Biochemist: What surface does this 94-residue minibinder cover? Its target is the galactosamine-specific IIA component of a PTS system from Bacillota.

Target sequence: MAINIILASHGLFAQEALKSAEMIIGLPQKNIAVLSVTKGKTYEESLDEIQTKLKALNEKNAETLVLVDIFGGTPANVSTYLTLTNENVLVYSGLNMPVLLELCLSNPENLAEAKKIIERAYPQALVNITEKAKEGEKQNGNQMDSY

Starting binder: SDWAERLNAMILVARITNLYMQIKEEEESGEVDEKKKKERKKEIKELKKELKRLEKKLGVVPDEAKKYKAILKDKDASKEEIAEAGKKIRKIIA

A model of the two together, with the target as the first chain:
Amino acid sequence: MAINIILASHGLFAQEALKSAEMIIGLPQKNIAVLSVTKGKTYEESLDEIQTKLKALNEKNAETLVLVDIFGGTPANVSTYLTLTNENVLVYSGLNMPVLLELCLSNPENLAEAKKIIERAYPQALVNITEKAKEGEKQNGNQMDSY
Amino acid sequence: SDWAERLNAMILVARITNLYMQIKEEEESGEVDEKKKKERKKEIKELKKELKRLEKKLGVVPDEAKKYKAILKDKDASKEEIAEAGKKIRKIIA
């Protein structure tokens, strides 16, 4: 059984990242909930919401990964409270599409697996596409690698 | 890198798996739209072609994945068995 995931962001970034991942995969991700900290939403409202989502998800699986957009700000701060008050909550900042997709597709069953996936994936998700394309032109007699 | 190609192969497997699940779900409902079923099968064929290209570039898909790929198209497999087989294939690729 896969772990639970909460995506949290300033505004709708996390919500739209989830929609994009679901479009790419072709199936809703039922183990993923979203916290959107929109204009006017307070720390207390956001904390209430993320605690409620955590409780609803934990009816299925006790271990939860939280991905927030950036370190600092309300999404990270309420998630910090969660990880400090729940031993089965792990939090990373830097939500991005490649890492989100790999988590959805790998279906980690515990936080130790999720941690390995995240820490392996982040450095590889960043690619200098310009340099990669130029290397393909110089290698193989100026043939470009095409994907 | 191998990581990006592995991720893309996993995406293709998920999309193929989900198309087979949609075909199975529609058959179980008893309301089959034959045009949509044909379109889904055509899409599966195209995705399988791209998956084979990525598998060749990655160097191998182990024999263990073959049994799960067979489950994806098995007429006797449930929607849940198809989903689980897709997860197994993605784990092998990862």

Structural biologist: A mostly helical surface, where the target's hydrophobic Ile24, Ile25, Pro98, Leu101 and Leu105 are joined by its acidic Glu102. Binder helix 1 lies across these, while helix 4 reaches target Leu105 and Asn107. All structures and outcomes here are computed, not measured, and real binding may differ.

Biochemist: The starting design is our current lead, then. Verdict on R90V?

Structural biologist: Strongly detrimental, by prediction. Arg90, on binder helix 4, rests against target Leu105 and hydrogen-bonds to its backbone and to Asn107. With valine, the binder cannot be placed reliably on the target. Presumably a short, nonpolar side chain lacks the reach and the hydrogen-bond donors to secure this helix.

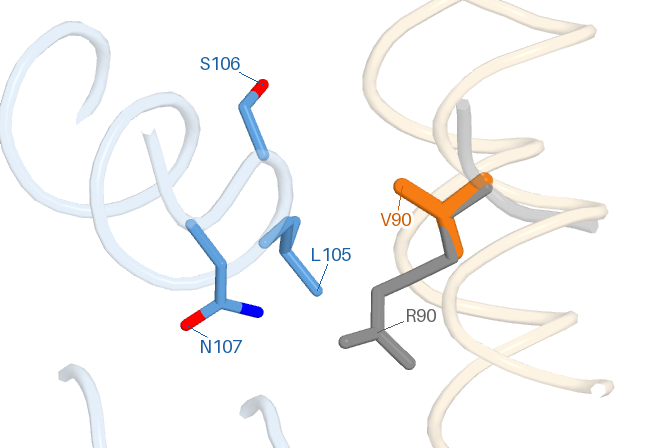
R90V, with the old side chain in gray, the new one in orange, and target Leu105, Ser106 and Asn107 in blue. The close-ups each come from a single predicted structure, whose polar contacts are dashed; only those that persist from model to model count as bonds in the text.

Biochemist: Before I put R53K on the order sheet, does it hurt binding?

Structural biologist: No, it is predicted to be essentially neutral. Neither arginine nor lysine makes a lasting target contact from this spot on binder helix 2, and the charge is conserved. The current lead stays.

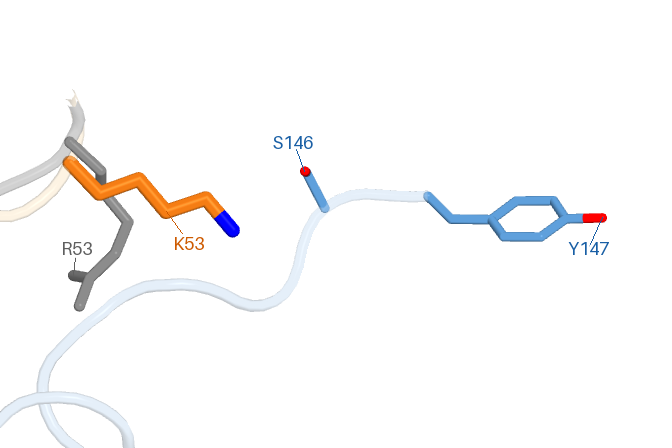
R53K, shown with target Ser146 and Tyr147.

Biochemist: Does W3S+L54Y make a better or a worse binder?

Structural biologist: Neither; predicted binding stays comparable, and the pair is not kept. Trp3, on binder helix 1, covers target Pro98, Glu102, Ala121, Gln124 and Ala125 and hydrogen-bonds to Glu102. Serine touches only Gln124, and binder helix 4 also loses its contacts with target Asn107. A new salt bridge from binder Glu5 to target Lys132 may compensate. Position 54, on binder helix 2, has no steady contact either way.

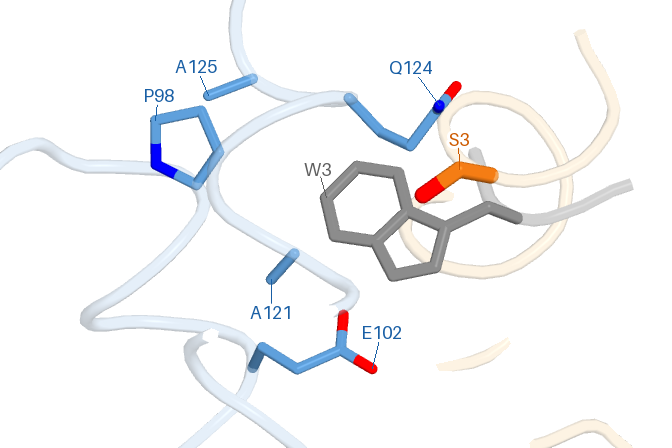
W3S, shown with target Pro98, Glu102, Ala121, Gln124 and Ala125.

Biochemist: Claim: the L7Q variant binds better than the current lead. Agree or disagree?

Structural biologist: Agree, it is expected to bind better. Leu7, on binder helix 1, lies against target Leu101 and Glu102. Glutamine instead hydrogen-bonds to Glu102 and the backbone of target Pro98, although binder Trp3 gives up its own bond to Glu102. The amide probably satisfies polar groups that leucine can only cover. This becomes the current lead.

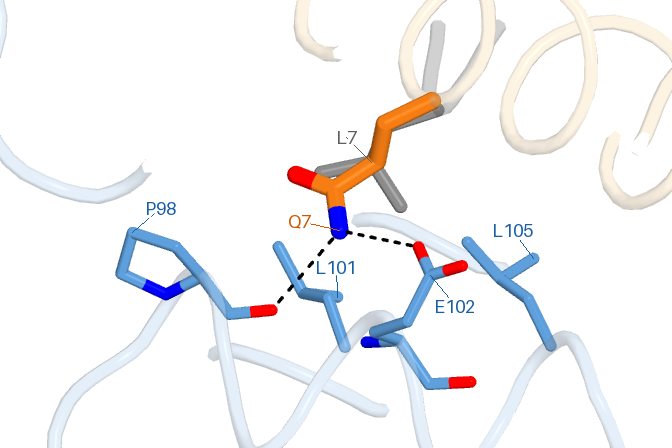
L7Q, shown with target Pro98, Leu101, Glu102 and Leu105.

Biochemist: What is the verdict on S29A+I82K?

Structural biologist: Neutral in the prediction, so neither is carried forward. Binder positions 29, on helix 1, and 82, on helix 4, do not engage the target before or after. Binder Trp3 picks up a contact with target Ala125, to no evident benefit.

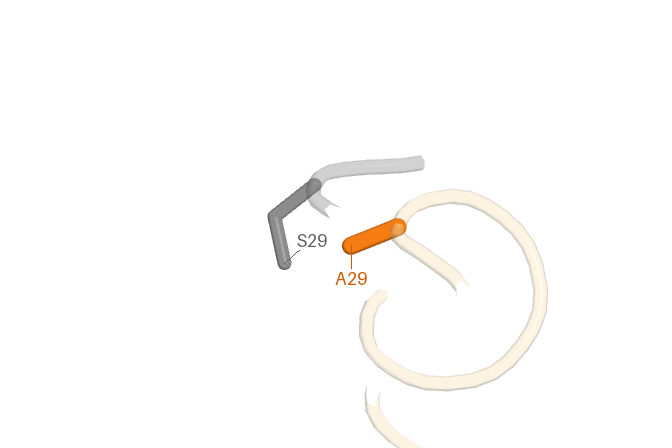
S29A, with no target residue near enough to be drawn.

Biochemist: Would ordering A4P+A65S cost me any binding?

Structural biologist: No, the pair is predicted to help, and both join the current lead. Ala4, near the start of binder helix 1, has no steady partner, whereas proline meets target Val127. Binder Trp3 also gains contact with target Ala125. Proline is often tolerated in a helix's first turn and may add useful nonpolar surface here. Position 65, on binder helix 3, stays out of the interface, but neither mutation appears alone, so the credit is uncertain.

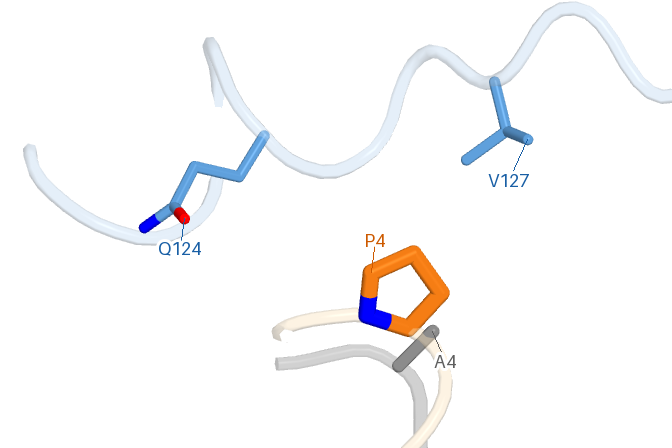
A4P, shown with target Gln124 and Val127.

Biochemist: How do you assess L47H+K87L: a better binder or a worse one?

Structural biologist: A better one, as modelled, and the new current lead. Lys87, on binder helix 4, only grazes target Asn107, while leucine settles against it. Binder Arg15 also gains a hydrogen bond to the backbone of target Met23. Position 47, on binder helix 2, makes no lasting contact with either residue. Closer packing is a plausible reason, though the two mutations cannot be separated.

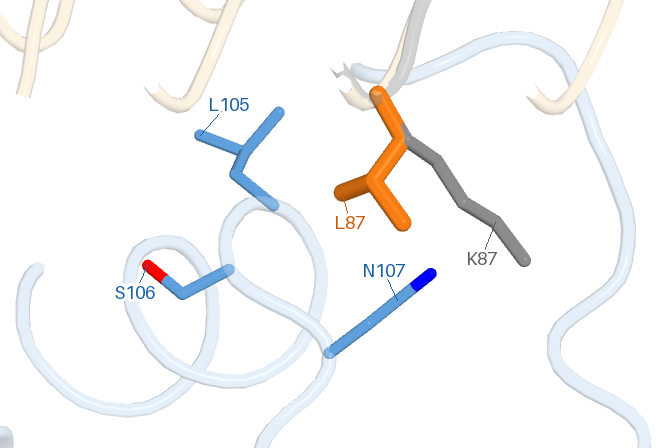
K87L, shown with target Leu105, Ser106 and Asn107.

Biochemist: Suppose I claim that R53K improves binding in this new background. Do you agree?

Structural biologist: I disagree; predicted binding is about equal. Binder position 53 again has no stable partner on the target with either side chain, and Arg53 stays.

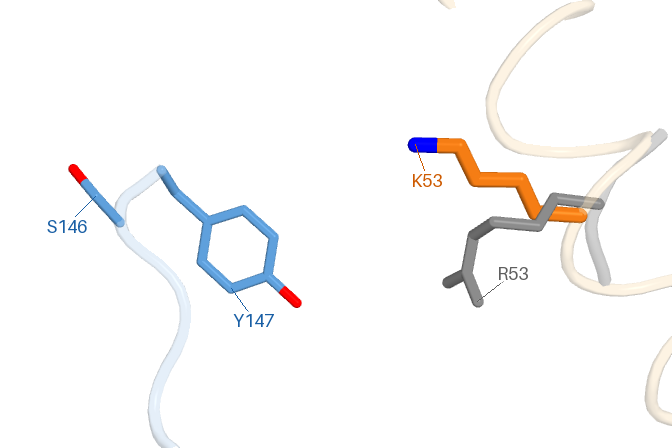
R53K, shown with target Ser146 and Tyr147.

Biochemist: Your verdict on Q7K+L54N?

Structural biologist: Predicted to be very detrimental. Binder Lys7 keeps the hydrogen bond to the target's Pro98 backbone and touches Leu101, but the bond to Glu102 is gone. Binder Ser1 loses its hydrogen bond to target Gln124, and binder Trp3 leaves target Pro98 and Ala121. Binder position 54 remains out of contact. I suspect lysine unsettles the start of helix 1, though this pair cannot establish that.

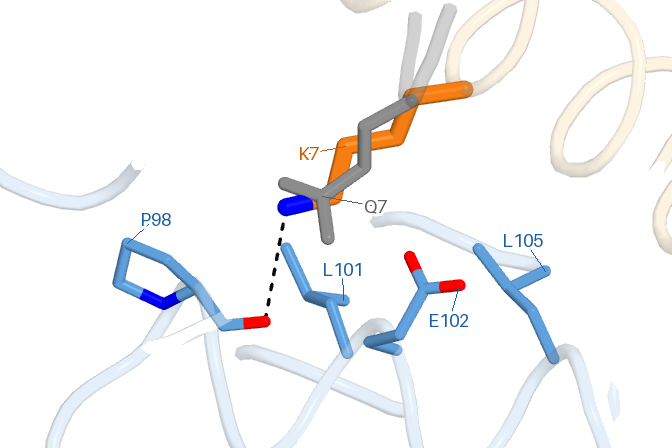
Q7K, shown with target Pro98, Leu101, Glu102 and Leu105.

Biochemist: Before W3N+E50I goes on the order sheet, does it hurt binding?

Structural biologist: Yes, binding is expected to suffer. Asparagine merely brushes target Gln124, giving up the broad coverage of binder Trp3. Ile50, on binder helix 2, gains a contact with target Asp145, and binder Met10 one with target Glu102. However, the salt bridge from binder Glu5 to target Lys132 disappears. The earlier serine variant gains that bridge, which might explain why it tolerates losing the ring, although the backgrounds and accompanying mutations differ.

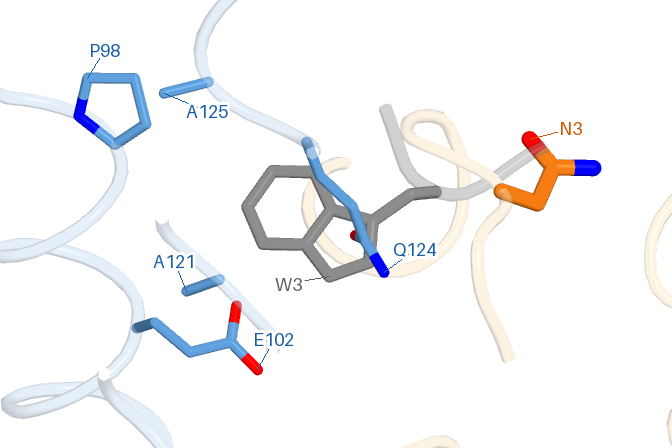
W3N, shown with target Pro98, Glu102, Ala121, Gln124 and Ala125.

Biochemist: Would Q7F+R15V turn the current lead into a better or a worse binder?

Structural biologist: A far worse one, by prediction, with no dependable bound arrangement. In the current lead, Arg15 on helix 1 hydrogen-bonds to the backbones of target Met23 and Ile24 and lies against Ile24 and Ile25. Neither new side chain can supply the hydrogen bonds of the one it replaces, so helix 1 probably loses polar anchoring at both sites. How the blame divides is unknown.

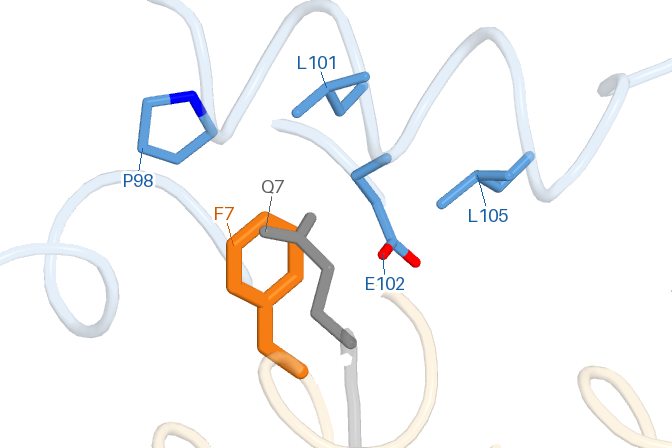
Q7F, shown with target Pro98, Leu101, Glu102 and Leu105.

Biochemist: Claim: Q7R+A14K beats the current lead. Agree or disagree?

Structural biologist: Disagree; its modelled binding is much worse. Binder Arg7 touches target Leu101 but makes none of glutamine's hydrogen bonds. On the same helix, Ala14 scarcely reaches target Ile25 and Leu105, whereas Lys14 contacts target Leu27 and hydrogen-bonds to Gln29, Asn107 and the Cys104 backbone. The binder shifts, pulling its Ser1 from target Gln124 and its Trp3 from target Pro98 and Ala121. The added bonds apparently cannot repay that disruption.

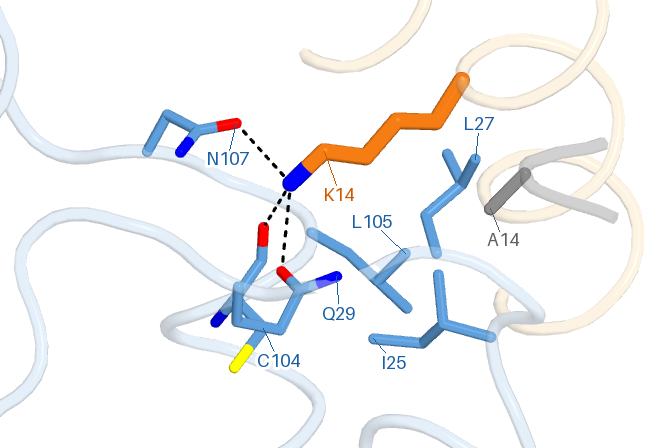
A14K, shown with target Ile25, Leu27, Gln29, Cys104, Leu105 and Asn107.

Biochemist: Verdict on Q7L+H47L?

Structural biologist: Highly detrimental, in the prediction. Both restore starting residues. Binder Leu7 sits against target Pro98, Leu101 and Glu102 without hydrogen bonding, while binder position 47 still has no steady contact. Binder Trp3 regains its bond to Glu102 and binder Lys91 pairs with target Glu113, but binder Arg15 loses its bond to target Met23. This fits a preference for glutamine at position 7, though His47 may matter indirectly.

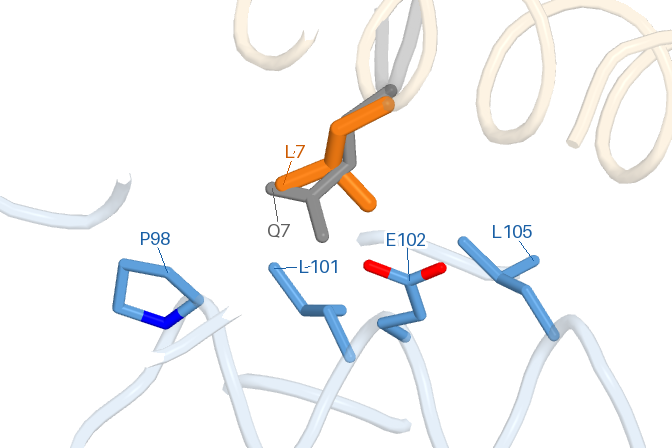
Q7L, shown with target Pro98, Leu101, Glu102 and Leu105.

Biochemist: If I order Q7K alone, does binding suffer?

Structural biologist: Yes, the predicted loss is large. Lysine forms a salt bridge with target Glu102 but loses the bond to the Pro98 backbone, and the binder moves. Its Ser1 and Trp3 again lose contacts, despite gains for its Ala14 and Lys91. Here position 7 is isolated, and I infer that glutamine's length and hydrogen-bond geometry matter more than complementary charge.

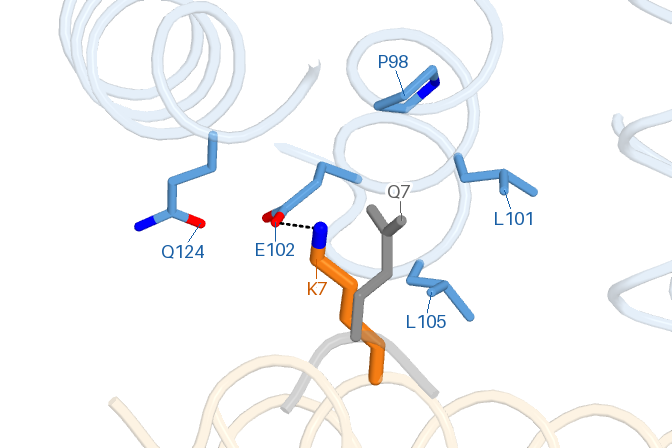
Q7K, shown with target Pro98, Leu101, Glu102, Leu105 and Gln124.

Biochemist: Is the binder better or worse with W3F?

Structural biologist: Neither; computed binding is comparable, so Trp3 stays. Phenylalanine retains contact with target Glu102, Ala121 and Gln124, though not Pro98, and binder Asn8 and Ile11 gain contacts with target Tyr147. A smaller aromatic ring seems to do much of the same job.

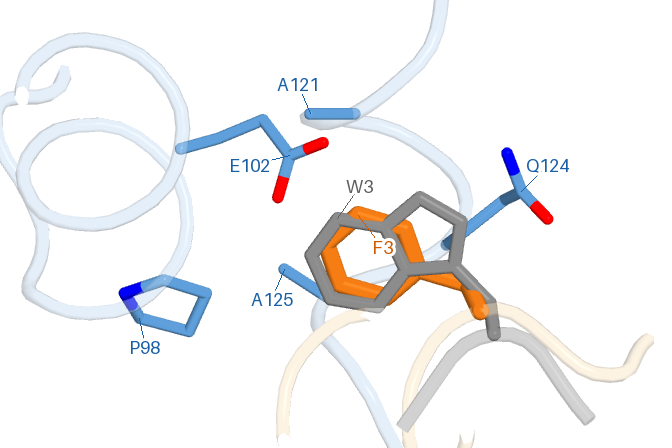
W3F, shown with target Pro98, Glu102, Ala121, Gln124 and Ala125.

Biochemist: Which design is best overall?

Structural biologist: The one carrying A4P+L7Q+L47H+A65S+K87L. It is predicted to bind far better than the start, with a confidently modelled interface.

Final sequence: SDWPERQNAMILVARITNLYMQIKEEEESGEVDEKKKKERKKEIKEHKKELKRLEKKLGVVPDESKKYKAILKDKDASKEEIAEAGLKIRKIIA

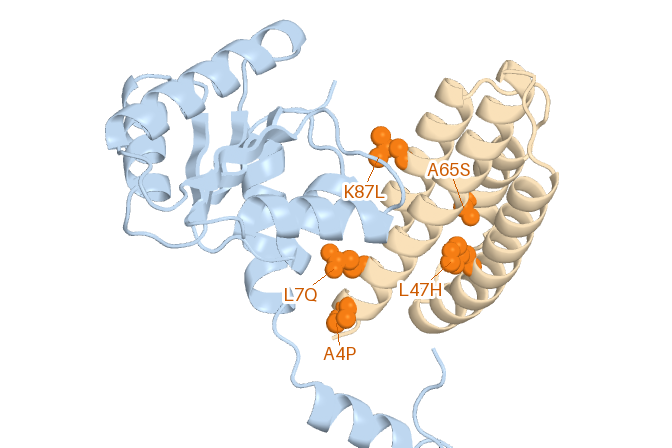
The final complex, with the target in pale blue, the binder in pale orange, and side chains that differ from the start as orange spheres.

Biochemist: So what does this target want from a binder?

Structural biologist: The predictions favor hydrophobic packing held in place by hydrogen bonds, many to the target's backbone. The clearest preferences are binder Gln7, bridging target Pro98 and Glu102, and binder Arg90, reaching the backbone of target Leu105. Either tryptophan or phenylalanine suits binder position 3, though a ring is not always essential. Binder Pro4, Arg15 and Leu87 also look favorable, on evidence from paired mutations only. The binder's Met10, Ile11 and Asn18 contact the target's leucines and isoleucines, but remain untested.

The predictions disfavor valine at binder position 90 and lysine at position 7, where arginine, phenylalanine and a return to leucine also fare poorly in pairs. Above all, they argue against adding a salt bridge or extra contacts at the price of displacing helix 1.